# A minibinder against an HTH cro/C1-type domain

The binder covered a largely helical surface of an HTH cro/C1-type domain-containing protein from the Terrabacteria group. At its centre lay a patch of exposed hydrophobic side chains, bordered by polar and charged residues, and the target's C-terminal tail reached in alongside.

Target sequence: MKTIRELRLEQEWTQFELALKVGVHPQAVYLWESGRRMPLVPQIRKLGQVFGLCSDEIALVEPTPSRQRVTRRAGRDRSPVDAPHDRQSGDSGDAEM

Starting binder, 63 residues: SSALEAIAKLSPETRALYISHVRFFLSLKRAGAEDSELFKEGRKGIKKNPKLRAFYRIIKANQ

All structures and binding effects described here were computed by a model, and none was observed experimentally.

In the starting design, binder helix 2 lay across target Phe16, Leu20 and the stretch from Gly23 to Gln27. Binder helix 3 met the more polar border, including target Arg5, Arg8, Gln15 and Glu17. Each variant was made from the running best and compared with it.

## The hydrophobic patch and its polar border

The first variant combined H21S and K44R. Binder His21, in helix 2, rested against target Phe16, Ala19, Leu20, His25 and Pro26, while Lys44, in helix 3, only grazed target Thr14. The pair was predicted to be neutral and was not kept. The binder shifted, with Ser21 reaching just target Phe16 and Pro26, and Arg44 lying against target Thr14. Either the histidine's broad contact contributed little, or the arginine made up for its loss.

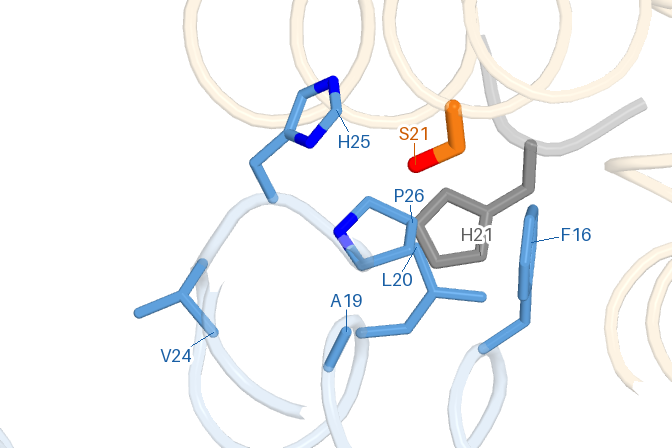
H21S beside target Phe16, Leu20, His25 and Pro26, with the old side chain in gray, the new one in orange and target residues in blue. Only one of the repeated predictions is pictured each time, with dashes for its possible hydrogen bonds; the discussion ignores those that don't recur across predictions.

Next came E34R with E41S. Binder Glu34 sat in a loop without lasting target contact, whereas Glu41, in helix 3, formed a salt bridge with target Arg8, touched Thr14 and Gln15, and hydrogen-bonded to the Gln15 backbone. Predicted affinity increased, and this variant became the running best. In a shifted pose, Ser41 hydrogen-bonded to the backbone of target Gln15 and Phe16, and binder Glu37 gained contact with Gln15. A short hydroxyl side chain may have suited this exposed backbone better than a long carboxylate. Arg34 found no steady partner, although a contribution from its reversed charge could not be excluded.

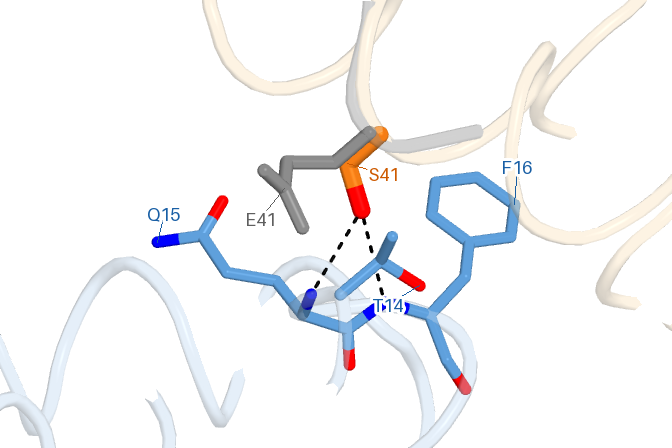
E41S with target Thr14, Gln15 and Phe16.

L17Y and F24L both altered helix 2. Binder Leu17 had lain against target Leu20 and Gly23, and binder Phe24 against target Phe16, His25 and Pro26. The modelled interface deteriorated sharply, and the variant was dropped. The binder could no longer be placed reliably, so there were no new contacts to interpret. Tyrosine may have been too bulky for the leucine's site, but the ring at position 24 was lost at the same time.

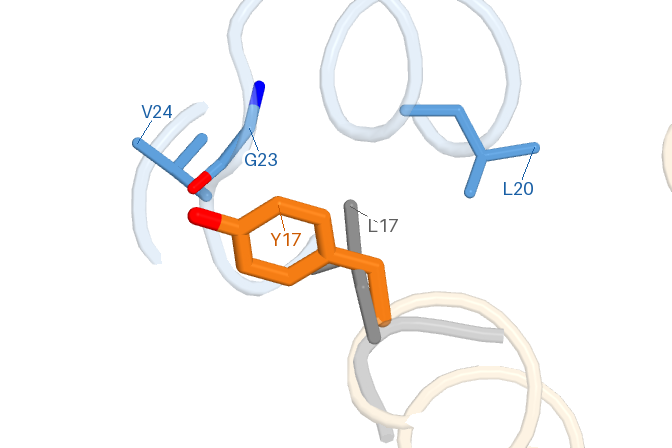
L17Y with target Leu20, Gly23 and Val24.

F24L was then paired with K48R. Binder Phe24 covered target Phe16, His25 and Pro26, while Lys48, in helix 3, lay against target Glu17, formed a salt bridge with it and hydrogen-bonded to the backbone of target Glu12. Together the changes were predicted to be harmless, and the running best stayed as it was. Leu24 reached the same residues as the ring had, and Arg48 retained only the backbone bond. Two negligible effects, or two opposing ones, could have given this result.

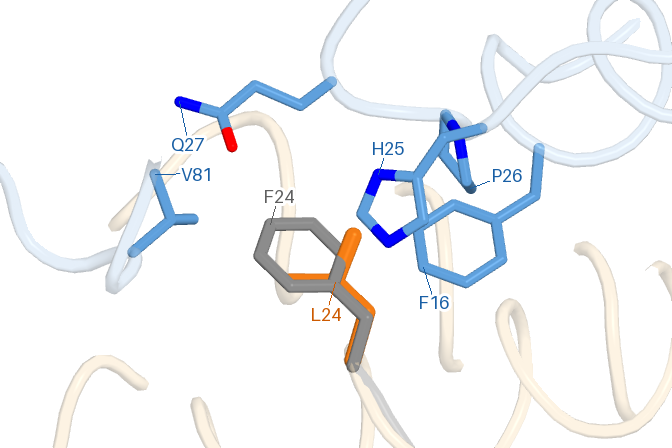
F24L with target Phe16, His25, Pro26, Gln27 and Val81.

Another helix 2 variant carried F25M and K29R. Binder Phe25 leaned on target Phe16, and binder Lys29 had no regular partner. Predicted affinity decreased, so neither change was carried forward. The binder's position on the target became uncertain. Losing the contact between two aromatic rings was a plausible cause, since methionine is more flexible and offers no flat face, but F25M was not tested alone.

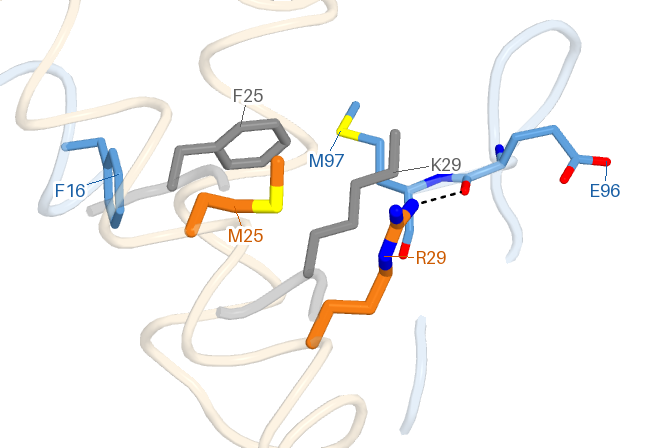
F25M and K29R with target Phe16, Glu96 and Met97.

F25Y was tried together with E37F. Binder Phe25 touched target Phe16, while Glu37, in helix 3, formed salt bridges with target Arg5 and Arg8, touched Gln15 and sat near the like-charged Glu33. The combination was predicted to be deleterious and was set aside. No dependable arrangement of the complex emerged. Phenylalanine could not have replaced the salt bridges, and the added hydroxyl at position 25 may also have been awkward to accommodate.

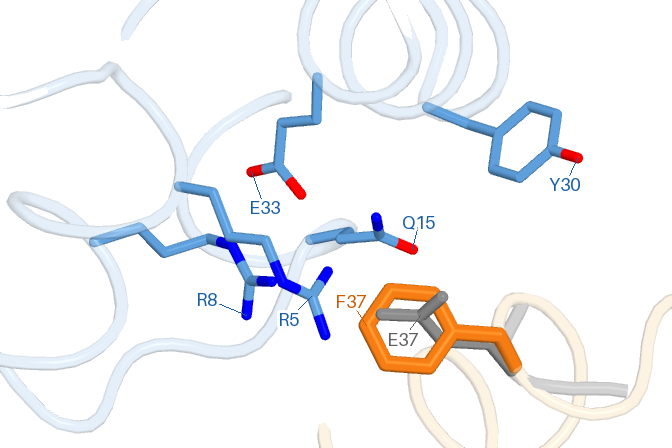
E37F with target Arg5, Arg8, Gln15, Tyr30 and Glu33.

F24L was next made alone, replacing the binder ring that lay over target Phe16, His25 and Pro26. The change was predicted to be harmful, and Phe24 stayed. Leucine kept the same neighbours, so the contacts did not explain the result, though a smaller side chain probably covered them less fully. The comparison suggested that K48R had offset a cost of F24L in the earlier pairing.

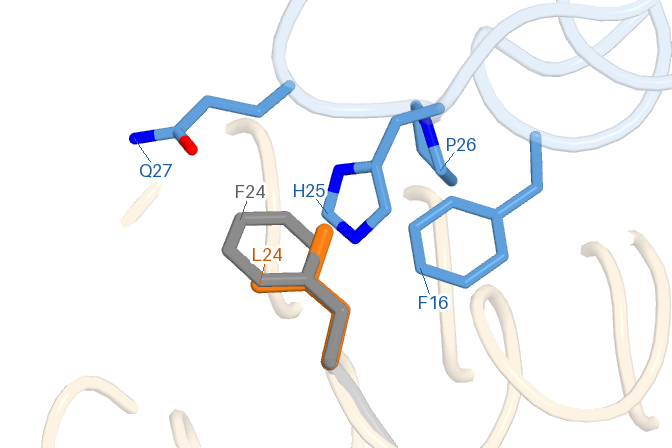
F24L with target Phe16, His25, Pro26 and Gln27.

## Around target Glu17 and Leu20

G45A added a methyl group in helix 3, where binder Gly45 made only glancing contact with target Thr14 and Glu17. The modelled interface improved, and Ala45 joined the running best. The alanine lightly touched the same residues as well as target Phe16. As the pose adjusted, binder Ser41 gained a hydrogen bond to target Thr14, and binder Glu37 lost both its contact with target Gln15 and its closeness to Glu33. The methyl may have filled a small gap, and alanine's stronger helical preference may have steadied the helix.

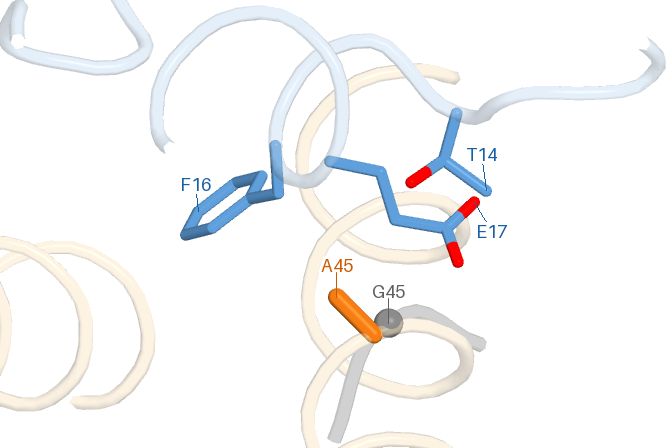
G45A with target Thr14, Phe16 and Glu17.

Y18N put a short amide in place of binder Tyr18, whose side chain extended from helix 2 onto target Leu20. Predicted affinity decreased greatly, and the change was discarded. Asn18 scarcely reached Leu20, and the binder moved. Its Leu17 lost target Val24 and its Ser41 lost the bond to target Thr14, while its Glu37 returned toward target Gln15 and Glu33 and its Leu38 met target Pro26. The tyrosine had probably both shielded Leu20 from water and helped to hold the binder's orientation.

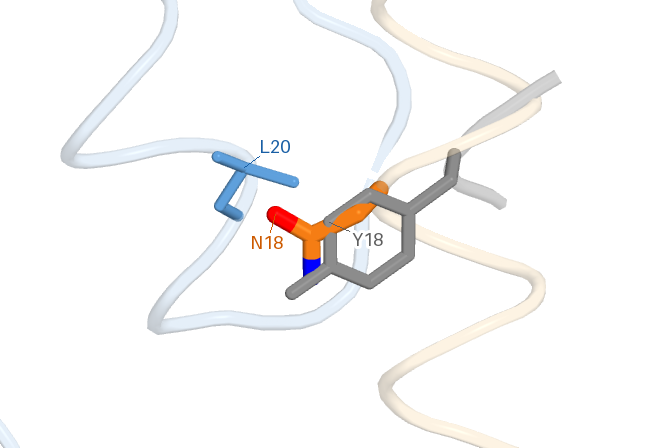
Y18N with target Leu20.

K47R and K48R exchanged neighbouring lysines in helix 3. Binder Lys47 had no persistent contact, while Lys48 lay against target Glu17 and formed a salt bridge with it. The pair was predicted to be beneficial, and both changes were carried forward. Arg48 kept the salt bridge and added a hydrogen bond to the backbone of target Glu12, and Arg47 brushed target Met97. The pose shifted, and binder Ser41 lost its bond to target Thr14. Arginine's broad guanidinium group may have served two partners more easily at position 48, although this variant did not separate the changes.

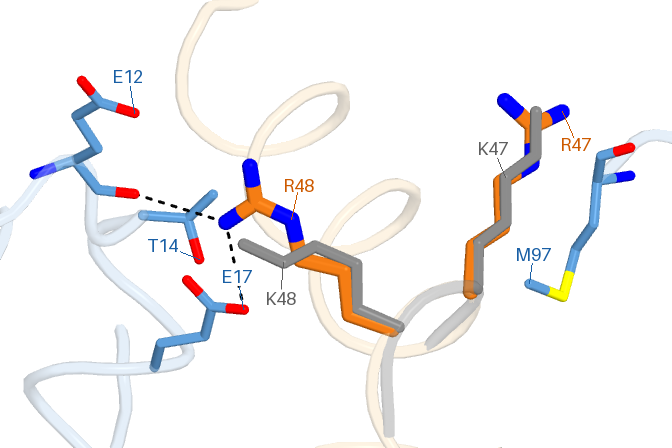
K47R and K48R with target Glu12, Thr14, Glu17 and Met97.

The following variant combined L17F with R47I. Binder Leu17 nestled against target Leu20, Gly23 and Val24, and binder Arg47 made marginal contact with target Met97. The changes were predicted to be strongly harmful and were not adopted. Phe17 kept the leucine's partners, while Ile47 had none, so the contacts gave little explanation for so large an effect. Together with the L17Y variant, this hinted that an aromatic ring fitted poorly at position 17, though each had come with a second change.

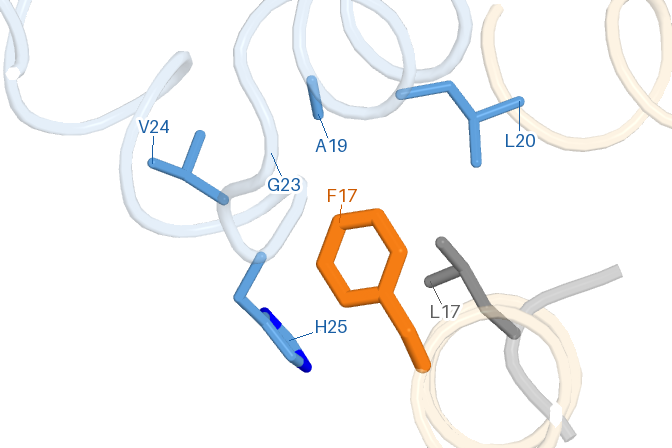
L17F with target Ala19, Leu20, Gly23, Val24 and His25.

## From target Pro26 to the arginine pair

F24L returned alongside A33M. Binder Phe24 now touched target Phe16, His25, Pro26 and Gln27, and binder Ala33 lay in a loop with no stable contact. The modelled interface deteriorated, leaving the running best unchanged. In the shifted complex Leu24 did not reach target Gln27, and Met33 gained no partner. This agreed with the result for F24L alone and again suggested that leucine covered too little of the patch.

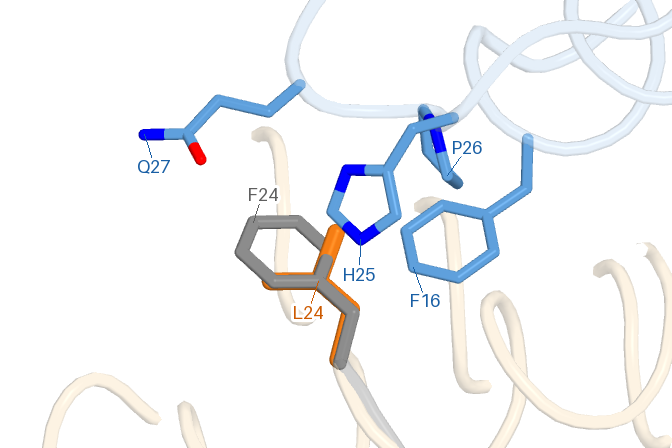
F24L beside target Phe16, His25, Pro26 and Gln27.

F24N and R34Y replaced the same binder ring, over target Phe16 and His25 to Gln27, and the loop residue Arg34, which lacked a steady partner. Predicted affinity decreased steeply, and the variant was abandoned. The model gave no trustworthy placement for the binder. A small polar amide was probably a poor cover for target Phe16 and Pro26, though the loop change may have added to the loss.

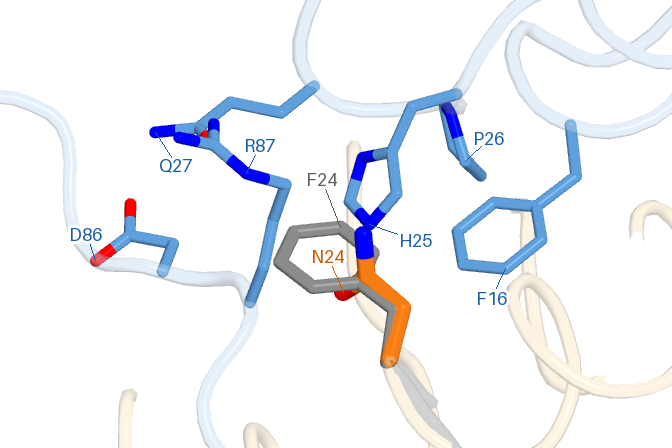
F24N with target Phe16, His25, Pro26, Gln27, Asp86 and Arg87.

R34N was combined with E37Y. Binder Arg34 made no consistent contact, whereas Glu37 paired with both target Arg5 and Arg8. This variant was predicted to be highly deleterious and was not retained. The binder shifted, and Tyr37 hydrogen-bonded to target Arg8 and rested on Gln15, but the salt bridges were gone. As with E37F, an uncharged ring seemed a poor substitute for a carboxylate facing two arginines, although neither replacement was made alone.

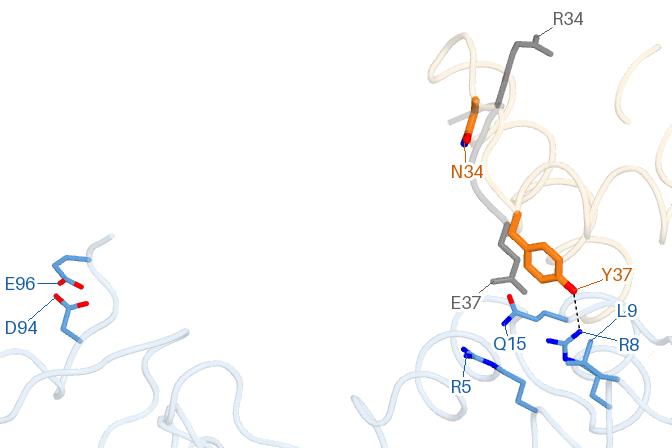
E37Y and R34N with target Arg5, Arg8, Leu9, Gln15, Asp94 and Glu96.

L38Y enlarged binder Leu38, a helix 3 residue that sat against target Tyr30. The modelled interface deteriorated severely, so the leucine remained. Tyr38 touched target Gln27 as well as Tyr30, and the pose moved. The larger side chain may have pushed the binder out of a better fit, outweighing the extra contact.

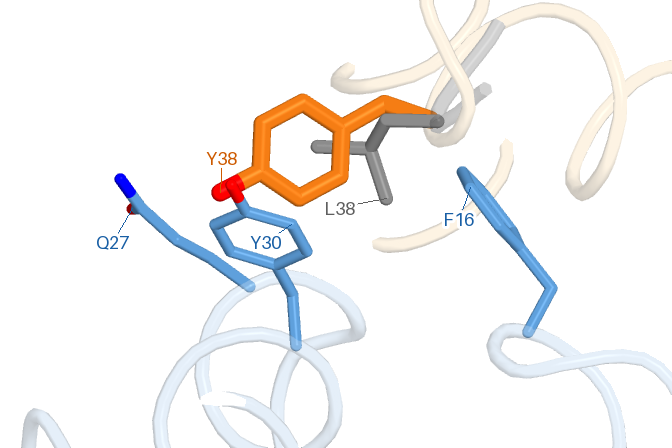
L38Y with target Phe16, Gln27 and Tyr30.

H21S was paired with K29R in helix 2. Binder His21 touched target Phe16, Ala19, Leu20 and Pro26 and hydrogen-bonded to the Val24 backbone, while binder Lys29 skimmed target Ala95 and Met97. Predicted affinity was essentially unchanged, and the running best was kept. Ser21 contacted only target Phe16 and Pro26, Arg29 had no lasting partner, and binder Leu17 lost target Leu20. The contacts did not explain this tolerance, but both H21S variants suggested that the histidine mattered less than its central position implied.

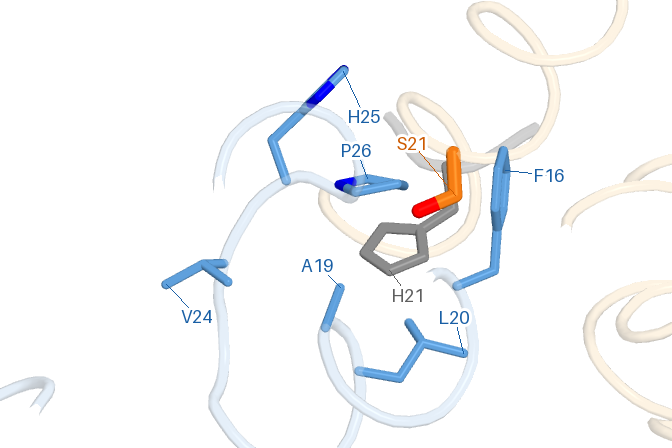
H21S with target Phe16, Ala19, Leu20, Val24, His25 and Pro26.

## The whole interface

The best design overall carried E34R, E41S, G45A, K47R and K48R. Its predicted affinity was far higher than that of the starting design, and its interface was modelled with confidence.

Final binder: SSALEAIAKLSPETRALYISHVRFFLSLKRAGARDSELFKSGRKAIRRNPKLRAFYRIIKANQ

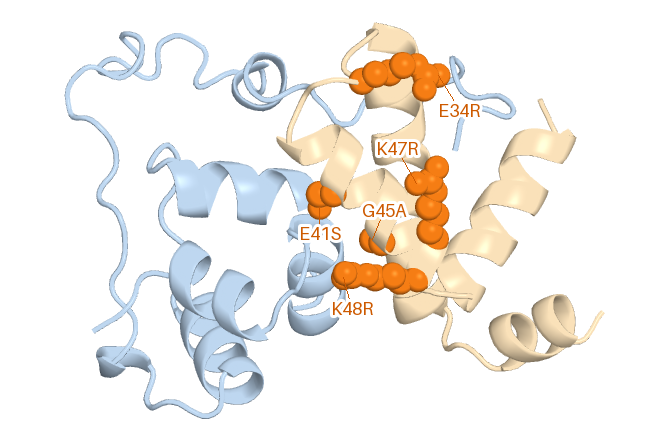
The final complex, with the target in pale blue, the binder in pale orange and the side chains that differ from the start as orange spheres.

On binder helix 2, the predictions favored keeping the original hydrophobic cover: Leu17 against target Leu20, Gly23 and Val24, Tyr18 over target Leu20, and Phe24 and Phe25 around target Phe16. Single changes supported large aromatic side chains at positions 18 and 24, whereas the case for Leu17 and Phe25 rested on paired changes. Position 21 accepted serine in both pairings.

On binder helix 3, they favored an acid at position 37 facing target Arg5 and Arg8, and leucine at 38 against target Tyr30. The preferred designs also had serine at 41 bonding to the backbone of target Gln15 and Phe16, alanine at 45 against target Phe16 and Glu17, and arginine at 48 linking target Glu12 and Glu17. Of the retained changes, only G45A was tested alone.

The predictions disfavored shrinking the binder's rings at 18 or 24 and placing tyrosine at 38. Less directly, they also argued against aromatic residues at 17 and against giving up the negative charge at 37.